The starting design was an antibody Fv directed at an Rx N-terminal domain-containing protein from Paenibacillus. All structures and binding effects described here were computed, not measured.

Target sequence: MWMSMIEASARSAVELLIAAVQLLEDSKRSGLESDYIDHLSADIMEMEKEVVRLLGADYHSGEAAGLLGKVYSAEMTIDDFISRTRMETA

Starting design: VH: EVQLQQSGAELVRPGASVKLSCKASGYTFTNIRIHWVKQTPVHGLEWIGAINLNNGNTVYNQKFKGKATLTADISSTTAYMELRSLTSEDSAVYFCISYDDDGDISYWGQGTTLTVSS VL: DIVMTQSPSSLAVSAGEKVTLSCKSSQSLSPDGFVAQWLAWYQQKPGLSPTLLIYWADDRGSGVPDRFTGSGSGTDFTLTITSVQAEDLAVYYCKQYLNTPTFGGGTKLEIK

In silico complex, binder last:
Amino acid sequence: MWMSMIEASARSAVELLIAAVQLLEDSKRSGLESDYIDHLSADIMEMEKEVVRLLGADYHSGEAAGLLGKVYSAEMTIDDFISRTRMETA
Amino acid sequence: EVQLQQSGAELVRPGASVKLSCKASGYTFTNIRIHWVKQTPVHGLEWIGAINLNNGNTVYNQKFKGKATLTADISSTTAYMELRSLTSEDSAVYFCISYDDDGDISYWGQGTTLTVSS
Amino acid sequence: DIVMTQSPSSLAVSAGEKVTLSCKSSQSLSPDGFVAQWLAWYQQKPGLSPTLLIYWADDRGSGVPDRFTGSGSGTDFTLTITSVQAEDLAVYYCKQYLNTPTFGGGTKLEIK
């Protein structure tokens, strides 16, 4: 039960992060105001940090950052990402 | 308070193996991960790998996979690094490192000097 | 591997002066589309182990004095010390942790 709850929370956090990154790219492409872009960027940065903390990944080892990039580029599924980061921290 | 206590200096011959230790104590958090770093004047700081003391899982810098083996004794919260087939290029100071859960505090062992004498 | 290049390799300043240390990476330290900068700074005083100063490029580690400021993004990063004190005598290293961690060669700071 605990592991299932962590997995569900982590999936939601990664989904929200990926959606926010996509929104940032779309907002830049649409030429939205720099104040809006700056606020969204700050929110994304904090979401990146929170995804790492939620999964308990040791981000000083570099594993989580590289894997997030693969999720965004669709080289890796969110399920695969969560499974790999849980093994590194569990 | 968190402490990492490393084993003492080693003087070894080429071709031998050595096992360095890093005993962790004083932790208030549940996941203890120990990183290993090599320091030389020529190459500076090089990250070797890390081990999770709770489950024994490891991650390695590919450069060191044939050289270093990380293990742990979970009951004593001690990490080990074995270096095999030693050469003079393995002469270095080796540090073990841990971070708190938020990653904003680093704890370093005092360092172990390894000298491989030809 | 990501190559980290620090400059200058050494410098000497008088106490109270402001110093700026450079760290450049061979590739961006944020994945495409993301914002966080996966860069840390460490301080190693003579005869001692390194300690963490800065993480995520501009967040101070716990207990790090306000005179230490990290900045930069992409491939160009800076550590600034706004009023150097005698105890700041050290080698300063940057480290990336976007993938397999790599360190810069260090900058040796001396106090005249």

Numbering is sequential along each chain. Binder residues are marked heavy or light, and unmarked residues are the target's.

Light CDR-L1 lay against the target's helices, with light F34 among mostly hydrophobic side chains and the backbone of light V35 and light A36 hydrogen-bonded to E48. The heavy chain and light CDR-L3 gathered around D58 to S61. Each variant was compared with the template, the best design up to that point.

## Heavy G103A

Heavy G103 in CDR-H3 hydrogen-bonded through its backbone to Y59 and H60. The model suggested that alanine left affinity about where it was. The alanine held no stable contact, but heavy D101 took up bonds to both residues, perhaps compensating.

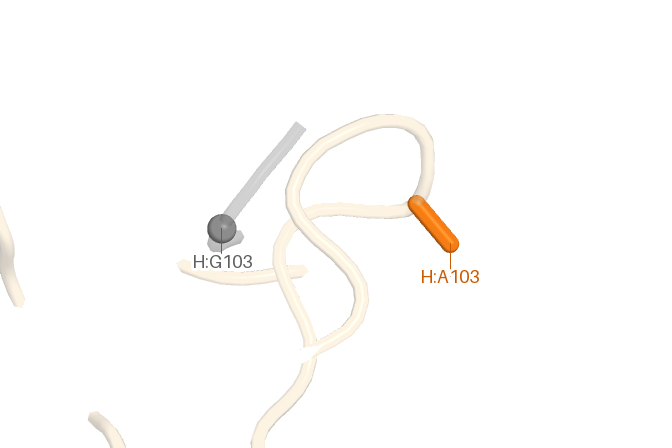
Heavy G103A, with the old binder laid onto the new pose, shows the old side chain in gray and the new in orange; target residues, blue in close-ups, are too distant to appear. The close-ups each come from a single predicted structure, whose polar contacts are dashed; some don't hold up in repeat predictions, and the text doesn't count them.

## Light F34L/Y97R

Light F34 rested against L17, V21, E48, L68 and Y72, and light Y97 against Y59 and H60. The mutant was expected to bind far less avidly than the template. It could not be placed reliably. Lost aromatic packing was a plausible cause, though neither mutation was tested alone.

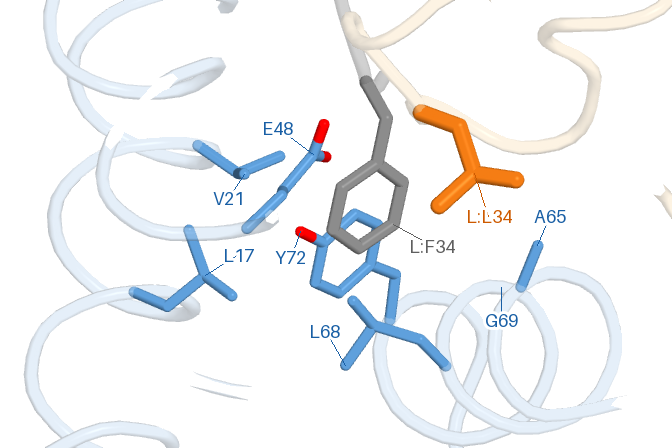
Light F34L is shown with target residues including L17, V21, L68 and Y72.

## Light D32I

Light D32 in CDR-L1 only grazed Y72. The predicted outcome for isoleucine was a wash. It remained just as peripheral, apparently offering little hydrophobic surface to the target.

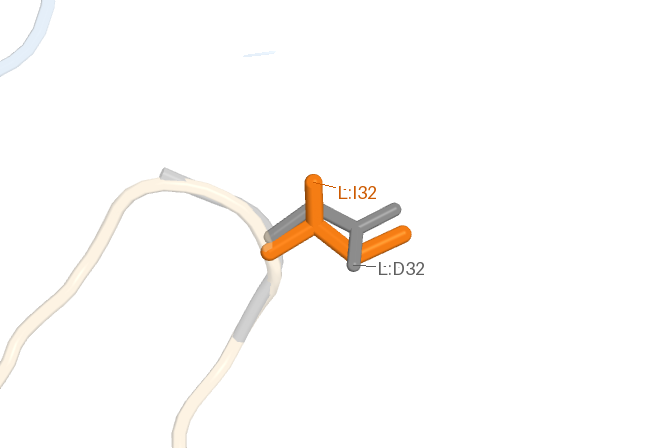
Light D32I is shown with no target residue close enough to draw.

## Heavy R33L

Heavy R33 in CDR-H1 lay against D58 and formed a salt bridge with it. With leucine, modelled binding ended up about as good as before. Leucine still touched D58, suggesting that this salt bridge was dispensable.

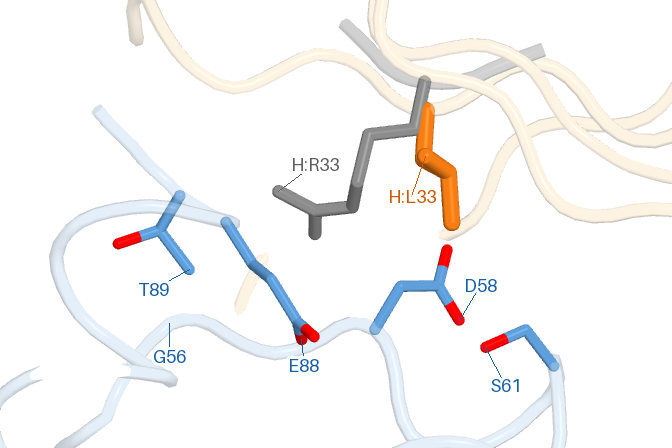
Heavy R33L is shown with target G56, D58, S61, E88 and T89.

## Light F34D

This mutation replaced the ring that contacted L17, V21, E48, L68 and Y72. The model suggested lower affinity. Aspartate gave up that packing and put a negative charge near E48, so both repulsion and lost hydrophobic contact probably contributed.

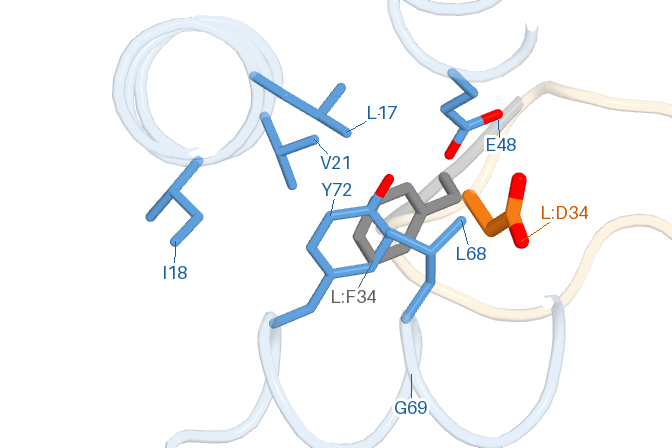
Light F34D is shown with target residues including L17, V21, E48 and L68.

## Heavy G103Y/light F34E

Tyrosine replaced the glycine bonded to Y59 and H60, and glutamate replaced the ring in the hydrophobic patch beside E48. The mutant was expected to bind far less avidly than the template. No reliable pose emerged. An acid near E48 may again have been unfavorable, but the tyrosine's bulk could also have mattered.

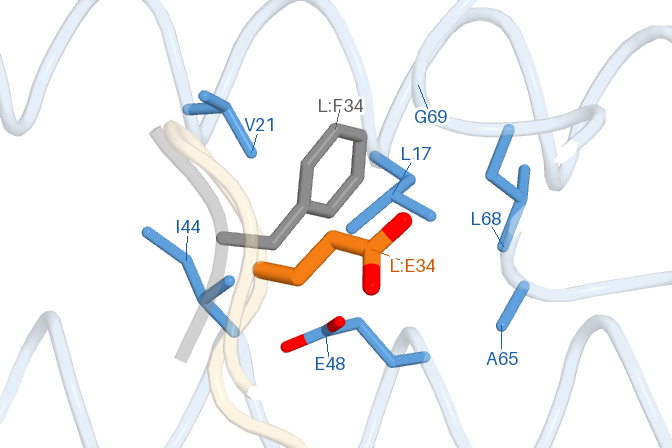
Light F34E, with the variant laid onto the earlier design's pose, is shown with target residues including V21, I44 and E48.

## Heavy N52E/light K95H

Heavy N52 skimmed E88, T89 and A90, while light K95 scarcely reached H60. The computed result was neither a gain nor a loss. Heavy E52 met M87, light H95 made no lasting contact, and heavy N55 lost its bond to the A90 backbone. These small changes may have offset one another.

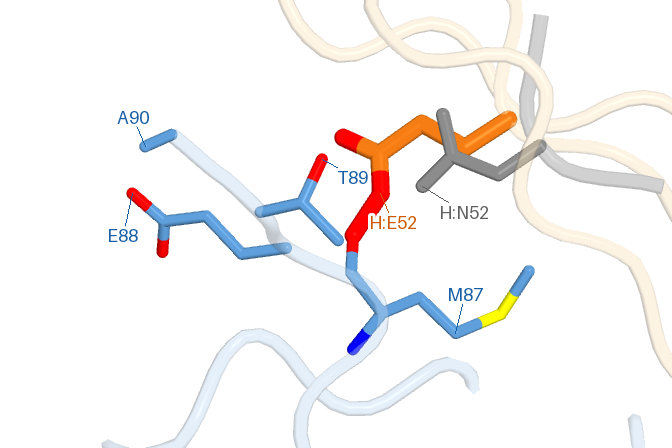
Heavy N52E is shown with target M87 to A90.

## Heavy D104E

Heavy D104 in CDR-H3 made marginal contact with Y59. With glutamate, the binder was predicted to bind about as well as before. The longer side chain kept the charge and found no new partner.

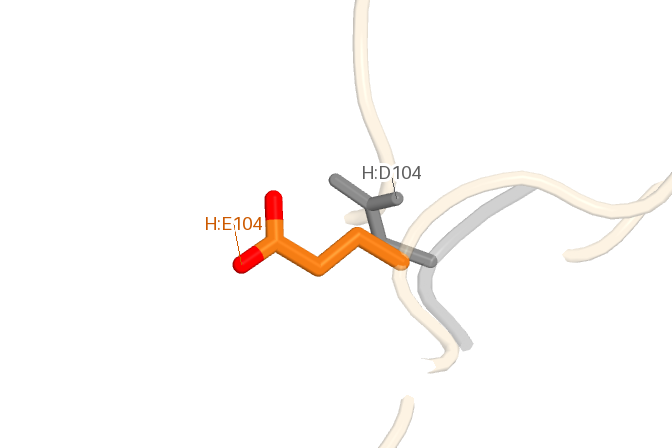
Heavy D104E is shown with no target residue within drawing distance.

## Light Y55F

The framework residue light Y55 brushed Y59 and H60. The model left affinity essentially unchanged with phenylalanine. The same faint contacts persisted, suggesting that the hydroxyl contributed little.

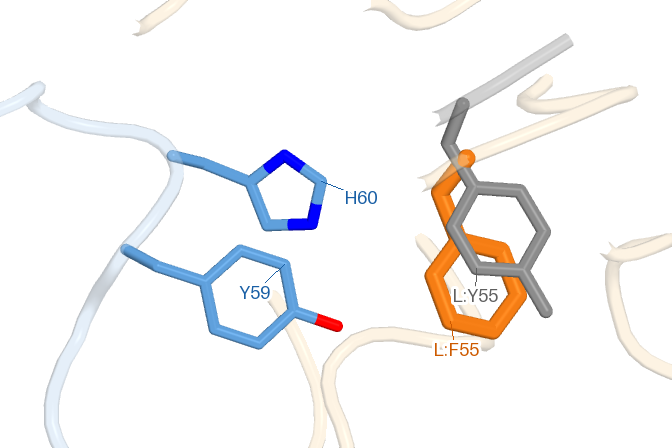
Light Y55F is shown with target Y59 and H60.

## Light A36I/L98F

Light A36 touched E48 and bonded to it through the backbone, while light L98 in CDR-L3 grazed G62, A65 and G66. The mutant was expected to bind more avidly and replaced the starting design as the template.

Light I36 preserved both E48 interactions. Light F98 settled against A65 and G66, adding a backbone hydrogen bond to G66, and light P31 reached G69, although some heavy-chain contacts lapsed. Small helix residues can leave room for a ring to lie flat, but the gain could not be assigned to either mutation.

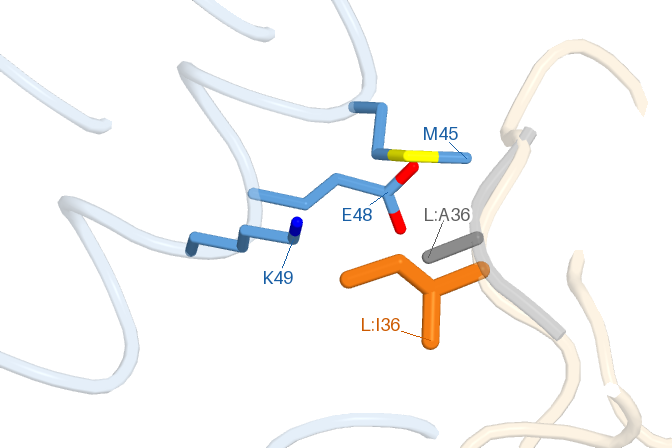
Light A36I is shown with target M45, E48 and K49.

## Heavy Y99T/light P31F

Heavy Y99 leaned on H60, and light P31 on G69. The predicted outcome was a large loss. Heavy T99 touched D58 instead, heavy G103 lost its bond to H60, and light F31 still met G69. A weaker hold on H60 was one possible cause, and the bulk of light F31 another.

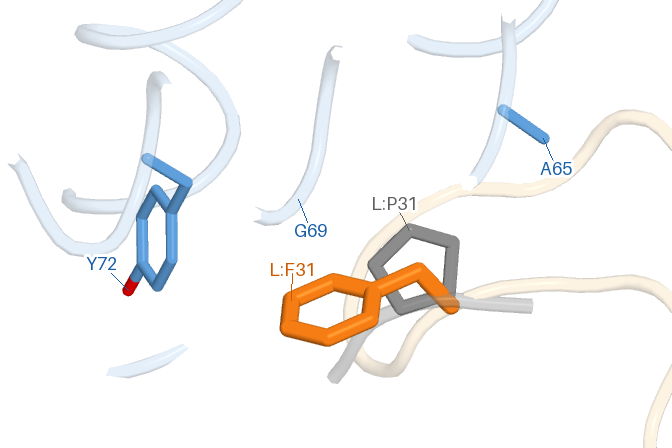
Light P31F is shown with target A65, G69 and Y72.

## Light F34W/Y97F

Light F34 occupied the patch around L17, V21 and L68, and light Y97 contacted Y59 and H60. Modelled binding ended up far worse, with no dependable pose. Tryptophan may have been too large, or the tyrosine hydroxyl may have mattered. Keeping both positions aromatic was not enough.

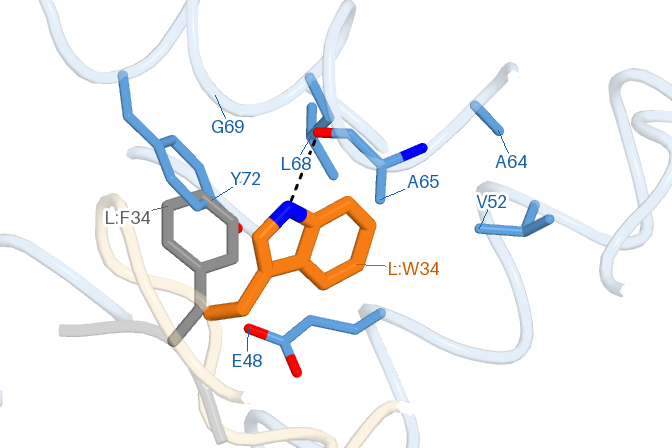
Light F34W is shown with target residues including E48, V52, L68 and Y72.

## Heavy Y99F/light I36F

Heavy Y99 contacted H60, and light I36 held E48 through packing and a backbone hydrogen bond. The model suggested much lower affinity. Heavy F99 retained H60. Light F36 touched M45, E48 and K49 but lacked the hydrogen bond, while light F34 left L17 and E48 and light P31 left G69. The larger residue may have displaced CDR-L1, although its effect was not isolated.

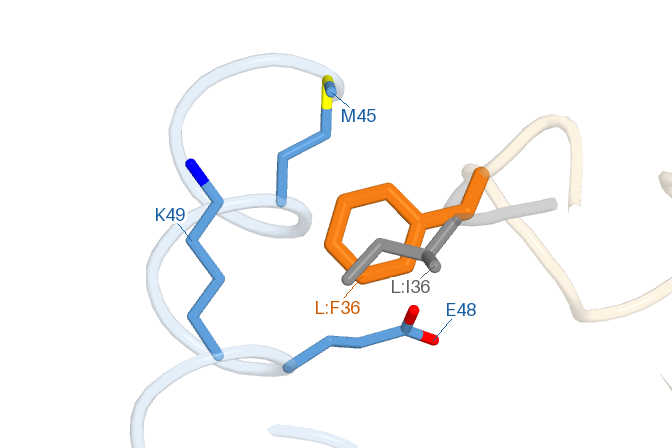
Light I36F is shown with target M45, E48 and K49.

## Light P31L

Light P31 rested on G69. The leucine mutant was expected to bind more avidly and became the template. Leucine reached L68 as well as G69, probably extending the hydrophobic contact. Elsewhere, heavy R33 gained a salt bridge to E63, light I36 met K49 and light W38 met A64, while light F98 lost its packing against G66.

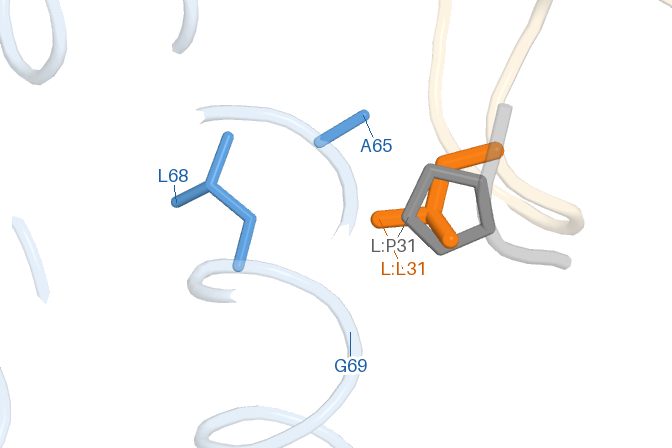
Light P31L is shown with target A65, L68 and G69.

## Light G33Y

Light G33 lay just within reach of V21, L24 and E25. The predicted outcome for tyrosine was a gain, and the mutation was carried forward. The ring lay against E25 and K28, likely using the aliphatic parts of side chains that glycine could not cover.

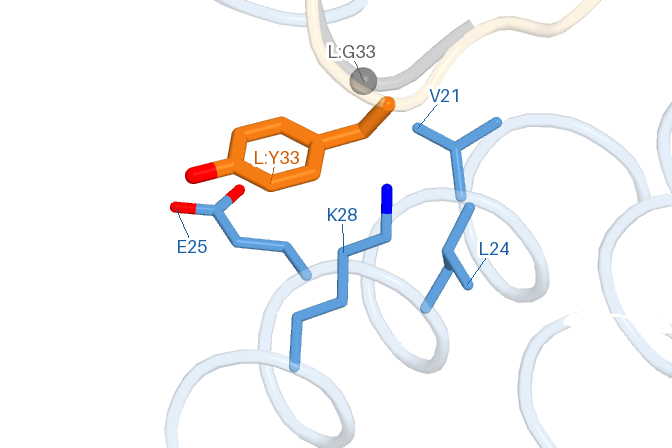
Light G33Y is shown with target V21, L24, E25 and K28.

## Heavy D101E

Heavy D101 in CDR-H3 lightly touched G56 and A57. With glutamate, modelled binding ended up about the same, and the template was retained. Heavy E101 and heavy D102 formed salt bridges to R86, and light Y55 hydrogen-bonded to R53. The added contacts did not explain the neutral result.

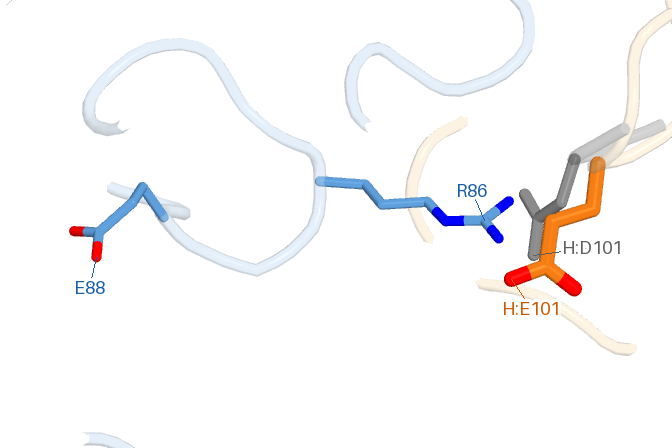
Heavy D101E is shown with target R86 and E88.

## Final design and target preferences

The best design carried light P31L/G33Y/A36I/L98F. It was predicted to bind far better than the starting design, with a confidently modelled interface.

Final design: VH: EVQLQQSGAELVRPGASVKLSCKASGYTFTNIRIHWVKQTPVHGLEWIGAINLNNGNTVYNQKFKGKATLTADISSTTAYMELRSLTSEDSAVYFCISYDDDGDISYWGQGTTLTVSS VL: DIVMTQSPSSLAVSAGEKVTLSCKSSQSLSLDYFVIQWLAWYQQKPGLSPTLLIYWADDRGSGVPDRFTGSGSGTDFTLTITSVQAEDLAVYYCKQYFNTPTFGGGTKLEIK

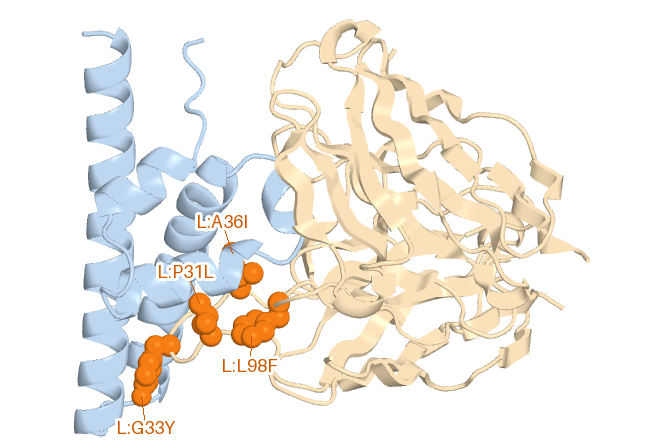
The final complex is shown with the target in pale blue, the binder in pale orange and the mutated side chains as orange spheres.

The predictions favored broader light-chain packing around a preserved core. That core comprised light F34 in the hydrophobic patch, backbone bonds from light 35 and 36 to E48, and aromatic contacts from light Y97 and heavy Y99 around Y59 and H60. Around it, they favored leucine at light 31, tyrosine at light 33, and isoleucine at light 36 together with phenylalanine at light 98.

They disfavored an acid at light 34, and every variant replacing that phenylalanine fared worse. Phenylalanine at light 31 or 36 and replacements of light Y97 or heavy Y99 also warrant caution, although each was tested only in a pair. Conservative swaps at the rim and added salt bridges to R86 brought no predicted benefit.